Interviewer: The target is a bacterial TfoX N-terminal domain-containing protein: MFGGVGLYRGDLFFAIVARDVLYLKVDDETRGSFERIGSRPFRPYPDRPGSMQYYDVPLAVLEDADDLLRRARGAVAAAQRGGEKKSTRRRR

The starting binder is a nanobody: QVQLQESGGGLVQAGGSLRLSCAASGSNLSDGLSGWYRQAPGKQREFVAISIDKTSLYAGSVKGRFTISRDNAKNTVYLQMNSLEPEDTAVYYCNVLSPEGAYWGQGTQVTVSA

Computed backbone of the complex, before any changes:
């Protein structure tokens, strides 16, 4: 639908890969750390207004495995806080 | 507990190929991220490739020459390295994010001679 692949840890939707770019879930607690490095939010439909609270992971972060791992764990935590898991009964 | 065992490194002449393997135990690789990093002498460790579900990301310097793949039945991630150059000489590390945590292999040496 949004031209990318959603990534889950269990039922938690925490990341997107689209057009060779990794995006990680953020919330009010973590968004600032992405904005400080110039990351931008994912736009599921580039020719329409609107974005998702998933911010791009720049090459500098990809090349710093410890930072990438830290940010990925932060994305799972942000998904947990935001209730991205709407219902456990929805799993098959 | 998750354990990673890398293999497949060695000495190869420029233009040659190697296939690295990373066998995981204690966790299912299909549930997360797995990838390869490398570190050359005197340099910072750098990203090489990540396998994410049905897609992959590559460092620009290896795109088109290296291919990451996964065999879920063997719980193993691979890095096929073609058209090797001396600049590819490094210790290659397997990395896995799983539900239990983040894990690293011990590394396997790849040496590409001119």
């Amino acid at each position: 639908m949004f031209g990318g692949v959603g990534l889950y840890r269990g039922d938690l939707f925490f990341a997107i890969v689209a057009r060779d770019v990794l995006y990680l879930k953020v919330d009010d607690e973590t968004r600032g750390s992405f904005e400080r490095i110039g990351s931008r939010p994912f736009r599921p439909y580039p020719d329409r207004p609107g974005s998702m609270q998933y911010y791009d992971v720049p090459l500098a972060v990809l090349e710093d495995a410890d930072d990438l791992l830290r940010r990925a764990r932060g994305a799972v935590a942000a998904a947990q806080r935001g209730g991205e898991k709407k219902s456990t009964r929805r799993r098959r | 507990q998750v354990q990673l065992q890398e293999s497949g490194g060695g000495l190869v002449q420029a233009g040659g190929s190697l296939r690295l393997s990373c066998a995981a135990s204690g966790s299912n690789l299909s549930d997360g991220l797995s990838g390869w990093y490398r570190q050359a002498p005197g340099k910072q460790r750098e990203f090489v490739a990540i396998s994410i579900d049905k897609t992959s990301l590559y460092a620009g310097s290896v795109k088109g020459r290296f291919t990451i793949s996964r065999d879920n039945a063997k719980n193993t991630v691979y890095l096929q390295m073609n058209s090797l150059e001396p600049e590819d000489t490094a210790v290659y590390y397997c990395n896995v994010l799983s539900p239990e945590g983040a894990y690293w292999g011990q590394g396997t040496q790849v040496t590409v001679s001119a």

Where do they meet?

Designer: All structures and binding outcomes here are computed predictions, not measurements. Numbering is sequential along each chain, with no antibody scheme. The site combines target strands, including L7, R9, F14 and V17, with a helical surface between L59 and V76. The binder's CDR2 loop lies on the strands, while its framework and CDR3 meet the helices. Each mutant is built from the best design so far, the template.

Interviewer: Does N95→Y with S98→Y give the target a stronger partner?

Designer: No, a weaker one is predicted. In CDR3, N95 has no steady target contact and S98 only grazes target R9. With two tyrosines the binder cannot be placed confidently, and neither edit can be blamed alone.

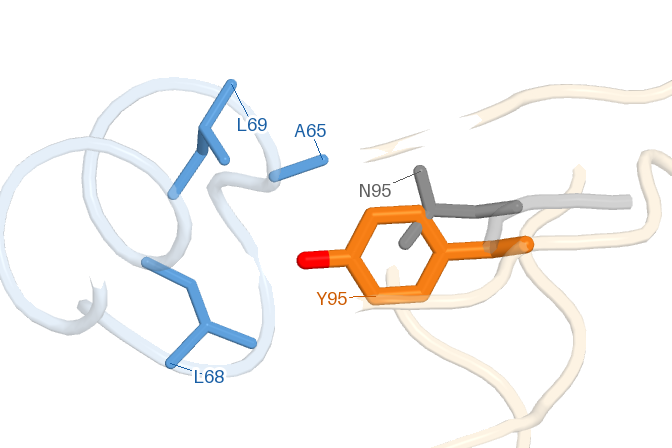
N95→Y, with the old side chain gray, the new one orange, and target A65, L68 and L69 blue. Each close-up shows one of several predicted models, with close polar atoms joined by dashes; only those that persist from model to model count as bonds in the text.

Interviewer: Is S34→A with L57→V beneficial, detrimental or neutral?

Designer: Detrimental, by prediction. S34 in CDR1 makes no lasting contact, while L57 in CDR2 rests against target D20 and L22. The mutant has no reliable pose to explain the loss.

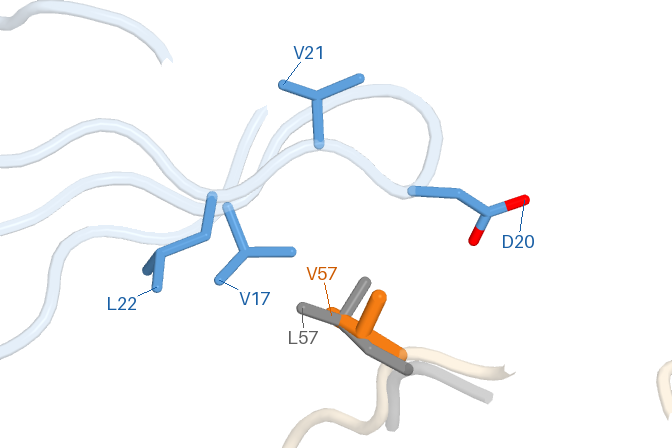
L57→V beside target V17, D20, V21 and L22.

Interviewer: How does N95→G stack up against the template?

Designer: Behind it in predicted binding, with an uncertain pose. Contacts don't explain this, since N95 has no steady one, though glycine may loosen the base of CDR3.

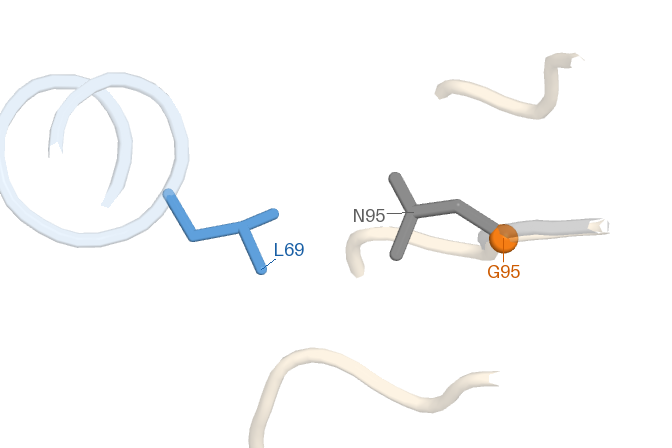
N95→G laid onto the template's pose, near target L69.

Interviewer: Would L33→F with L57→A make a stronger partner?

Designer: No, a far weaker one is expected. L33 in CDR1 only brushes target L7, and alanine removes most of the side chain that meets target D20 and L22. No dependable pose emerges.

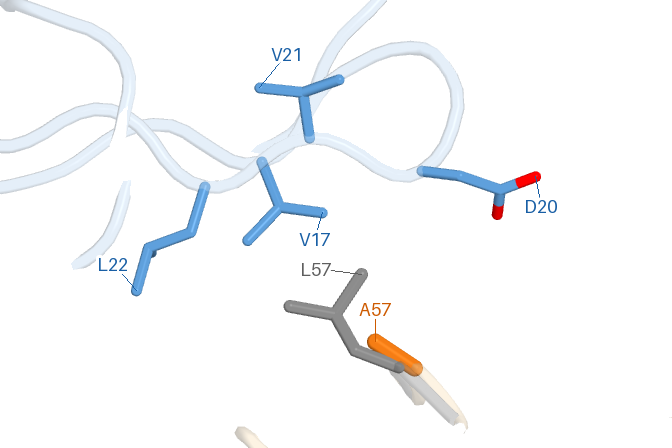
L57→A beside target V17, D20, V21 and L22.

Interviewer: Which label fits I52→T?

Designer: Neutral, as modelled, so the template stays. I52 in CDR2 lies against target L7 and V17. The smaller threonine keeps only L7, but binder K54 picks up target V5, which may compensate.

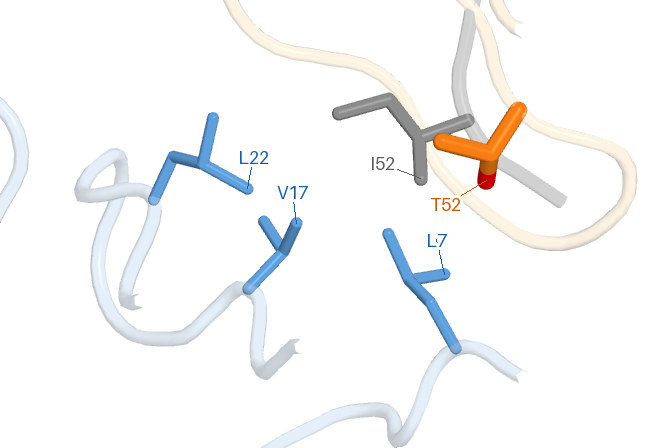
I52→T with target L7, V17 and L22.

Interviewer: How does I52→L compare?

Designer: Roughly level in the prediction, so isoleucine stays. Leucine, similarly sized and hydrophobic, covers the same target L7 and V17.

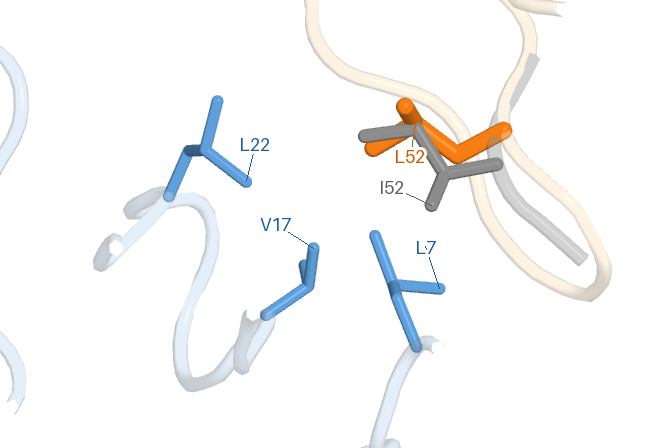
I52→L with target L7, V17 and L22.

Interviewer: Does L57→A alone strengthen binding?

Designer: No, it is predicted to weaken it, leaving no trustworthy pose. Alanine probably cannot replace leucine's packing against target D20 and L22. The drop is larger when L33→F accompanies it, suggesting phenylalanine adds a cost in that pair.

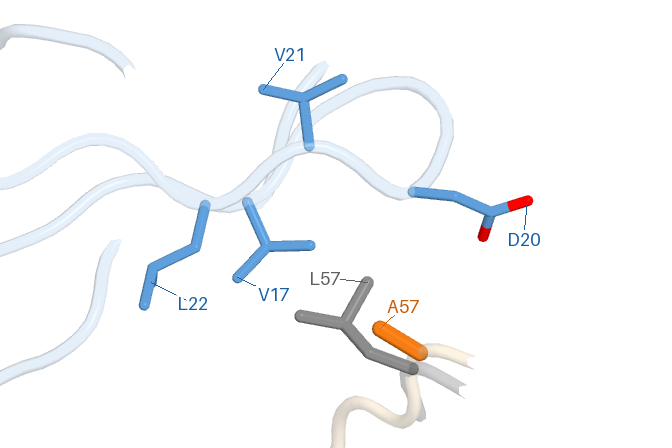
L57→A near target V17, D20, V21 and L22.

Interviewer: How would you label I50→W?

Designer: Strongly detrimental, by prediction. I50 in CDR2 lightly touches target L62 and L68. The mutant cannot be positioned reliably, perhaps because there is no room for tryptophan's double ring.

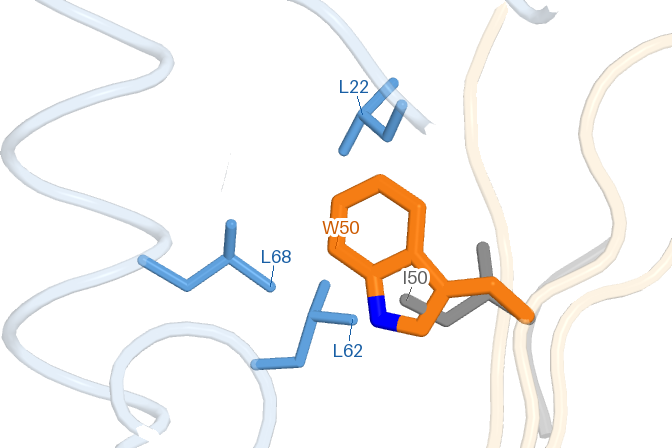
I50→W with target L22, L62 and L68.

Interviewer: Where does I52→R with L57→V stand?

Designer: Behind the template, as computed. The pair puts a charge where isoleucine meets hydrophobic target L7 and V17, and shortens the side chain on target D20 and L22. The pose is uncertain, and either edit could be responsible.

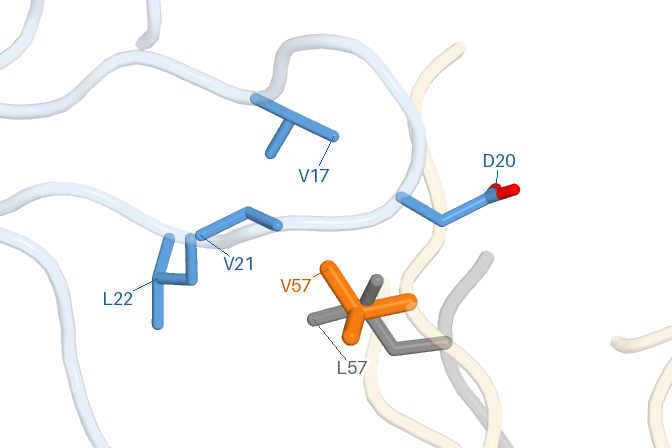
L57→V near target V17, D20, V21 and L22.

Interviewer: Does L97→N give the target a stronger partner?

Designer: Yes, a stronger one is predicted, and it becomes the template. This CDR3 residue sits against target L69 before and after. The gains are in CDR2: I52 reaches target F14, while D53 meets target L7 and hydrogen-bonds to the backbone of target Y8. Asparagine may let the binder settle differently on the strands.

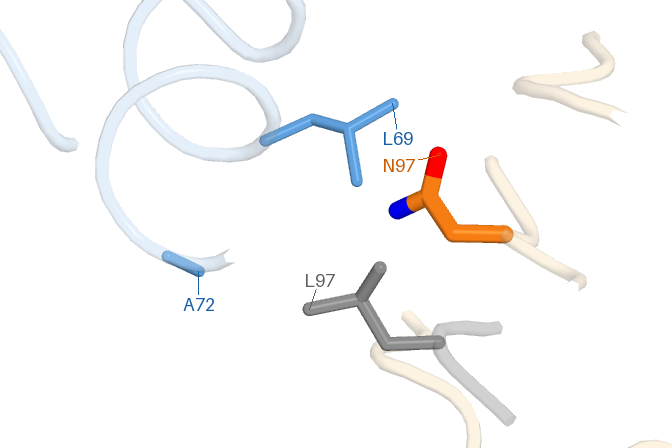
L97→N with target L69 and A72.

Interviewer: Is I52→K with N95→Q beneficial, detrimental or neutral?

Designer: Severely detrimental in the prediction, with no convincing pose. In the template, I52 nestles among target L7, F14 and L22, and N95 skims target A65. Burying lysine's charge could be costly, but the two edits aren't separated.

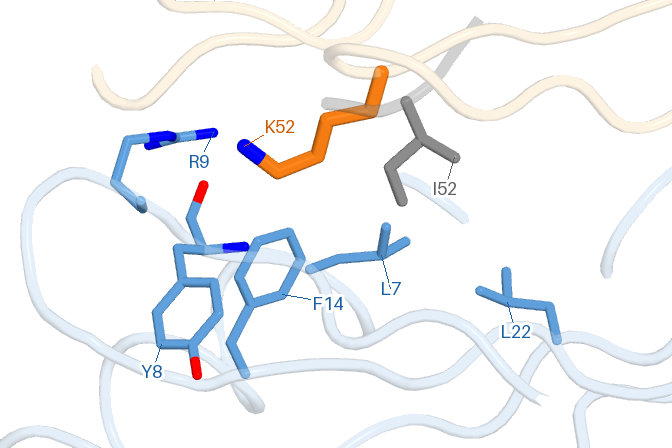
I52→K laid onto the template's pose, with target L7, Y8, R9, F14 and L22.

Interviewer: How does D53→Y stack up?

Designer: Behind the template in modelled binding. Tyrosine lies against target R9 and F14 and hydrogen-bonds to R9, but gives up aspartate's contacts with target L7 and the Y8 backbone. Binder I52 also loses target F14, and binder K54 loses target V5. The new contacts apparently don't repay that lost hold on the strands.

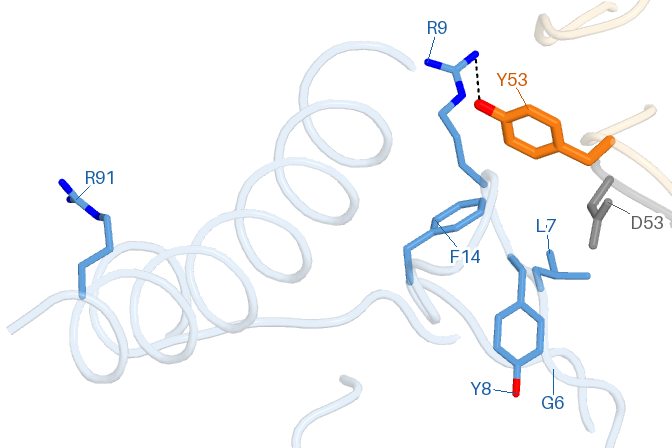
D53→Y with target G6, L7, Y8, R9 and F14.

Interviewer: Would G32→L make a stronger partner?

Designer: Yes, by prediction, and it is carried forward. Glycine at this CDR1 position has no steady contact, whereas leucine reaches target R9 and F14, plausibly filling unused space. Elsewhere, binder N95 settles against target A65, and binder K54 leaves target V5.

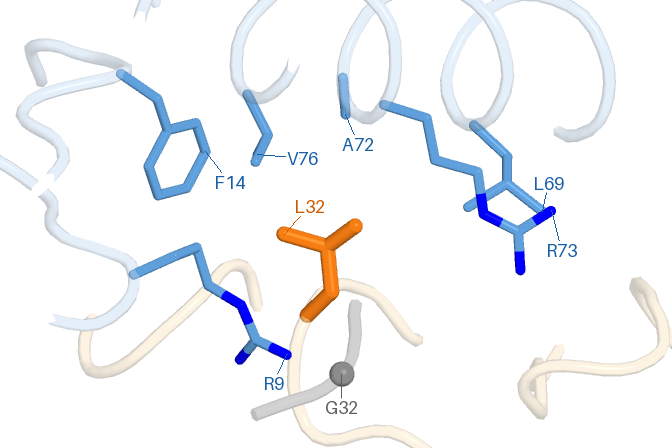
G32→L with target R9, F14, L69, A72, R73 and V76.

Interviewer: What label does D31→N get?

Designer: Heavily detrimental, as computed. D31 in CDR1 forms a salt bridge with target R9. Asparagine has nearly the same shape without the charge, and gives no reliable pose, so the charge probably matters.

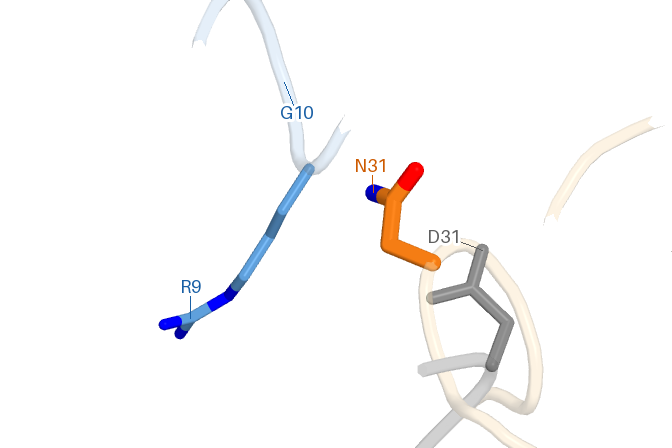
D31→N with target R9 and G10.

Interviewer: How does L32→N with A102→L compare?

Designer: Roughly level in predicted binding, so neither is kept. Asparagine loses leucine's contacts with target R9 and F14. In CDR3, A102 only grazes target D66 and L69, while leucine presses against both and target A65. Binder I50 and N95 lose their packing on target L68 and A65 respectively. Gains and losses may cancel.

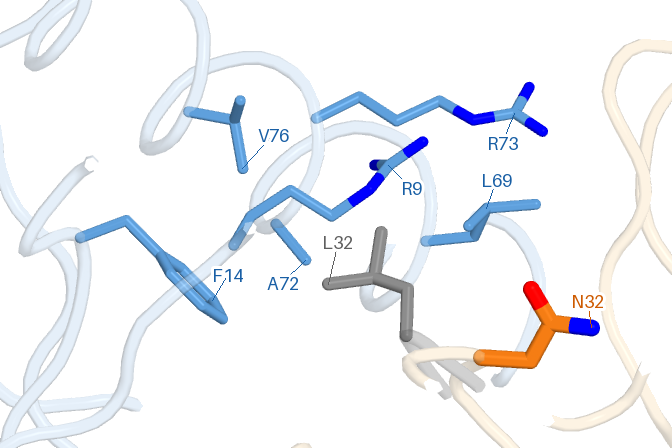
L32→N with target R9, F14, L69, A72, R73 and V76.

Interviewer: Does L33→Y with T55→A strengthen binding?

Designer: Yes, it is predicted to, and both enter the template. Tyrosine keeps leucine's contacts with target L68 and L69, adds target A72, and hydrogen-bonds to the L69 backbone. Alanine, like threonine, covers target L7 and V17. Binder K54 regains target V5 and bonds to the target's G6 backbone, and the binder's P99 backbone bonds to target R73. Binder I50 loses target L62 and L68, and binder I52 loses target L22. Neither edit can take sole credit.

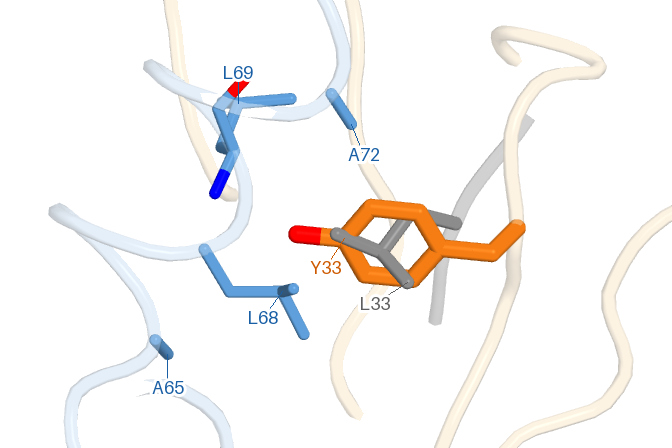
L33→Y with target A65, L68, L69 and A72.

Interviewer: Choose a label for S98→W with G101→Q.

Designer: Neutral, as modelled, so the template stays. The backbone hydrogen bonds from binder S98 and P99 to target R73 disappear, and tryptophan finds no steady contact. G101 brushes target L69 and R73, and glutamine only L69. Those hydrogen bonds may therefore be dispensable.

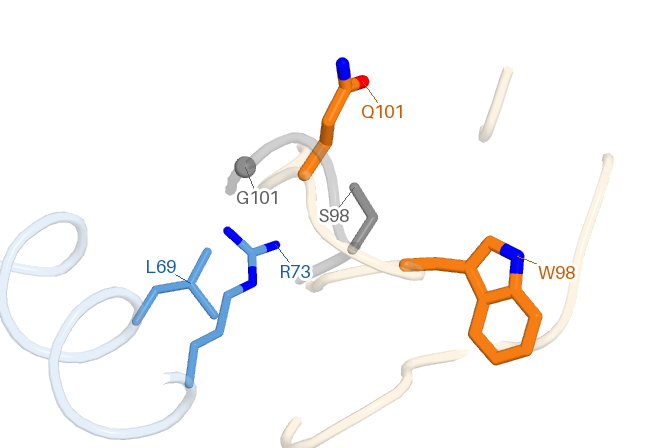
G101→Q and S98→W with target L69 and R73.

Interviewer: Where does Y33→W stand?

Designer: Behind the template, by prediction. Tryptophan retains target A72 but loses target L68 and L69, including the backbone hydrogen bond. The binder's F47 backbone also loses its bond to target E63. A bulkier ring without the hydroxyl seems to suit this helix less well.

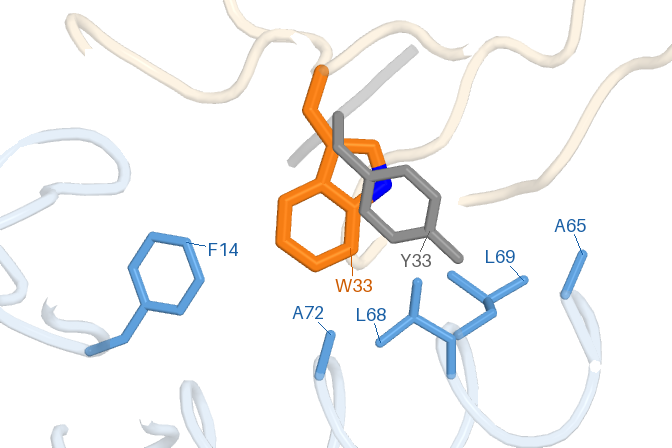
Y33→W with target F14, A65, L68, L69 and A72.

Interviewer: Does L57→V alone give the target a stronger partner?

Designer: Yes, a stronger one is predicted, and it is kept. Leucine here leans on target D20 and L62, while valine only skims target V17, D20 and L22. Binder E46 no longer sits close to target E63, which may relieve repulsion between their negative charges. The earlier losses with valine involve second edits and a different template, on which alanine also loses, so shortening this side chain probably helps only in some settings.

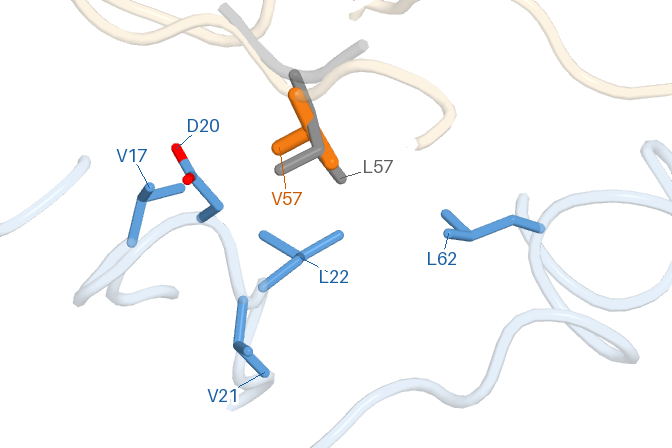
L57→V with target V17, D20, V21, L22 and L62.

Interviewer: Which design is best overall?

Designer: The one carrying G32→L, L33→Y, T55→A, L57→V and L97→N. It is predicted to bind far better than the start, with a confidently modelled interface. Its sequence is: QVQLQESGGGLVQAGGSLRLSCAASGSNLSDLYSGWYRQAPGKQREFVAISIDKASVYAGSVKGRFTISRDNAKNTVYLQMNSLEPEDTAVYYCNVNSPEGAYWGQGTQVTVSA

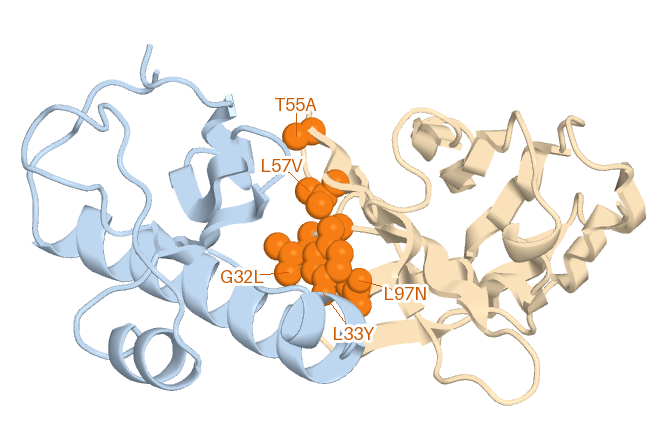
The final complex, with the target pale blue, the binder pale orange, and side chains that differ from the start as orange spheres.

Interviewer: What does this target want from a binder?

Designer: On the strands, the predictions favor a negative charge at binder position 31 for target R9, and leucine at 32 to cover target F14. In CDR2 they favor a medium-sized, uncharged side chain at 52 against target L7, and aspartate at 53 to bond with the target's Y8 backbone. Binder K54 and a small residue at 55 extend that hold.

On the helices, they favor tyrosine at binder position 33, which both packs and hydrogen-bonds, and asparagine over leucine at 97. Framework Y37, F47 and W104 supply aromatic contacts, and binder K63 pairs with target D20, though no edit tests these.

The predictions argue against tryptophan at binder positions 33 or 50, tyrosine at 53, glycine at 95, and removing the charge at 31. Positive charge at 52 looks unfavorable too, although it appears only in paired edits. At 57 they favor valine in the final setting and disfavor alanine in the starting one, so an edit from a losing pair can be worth retrying alone on a newer template.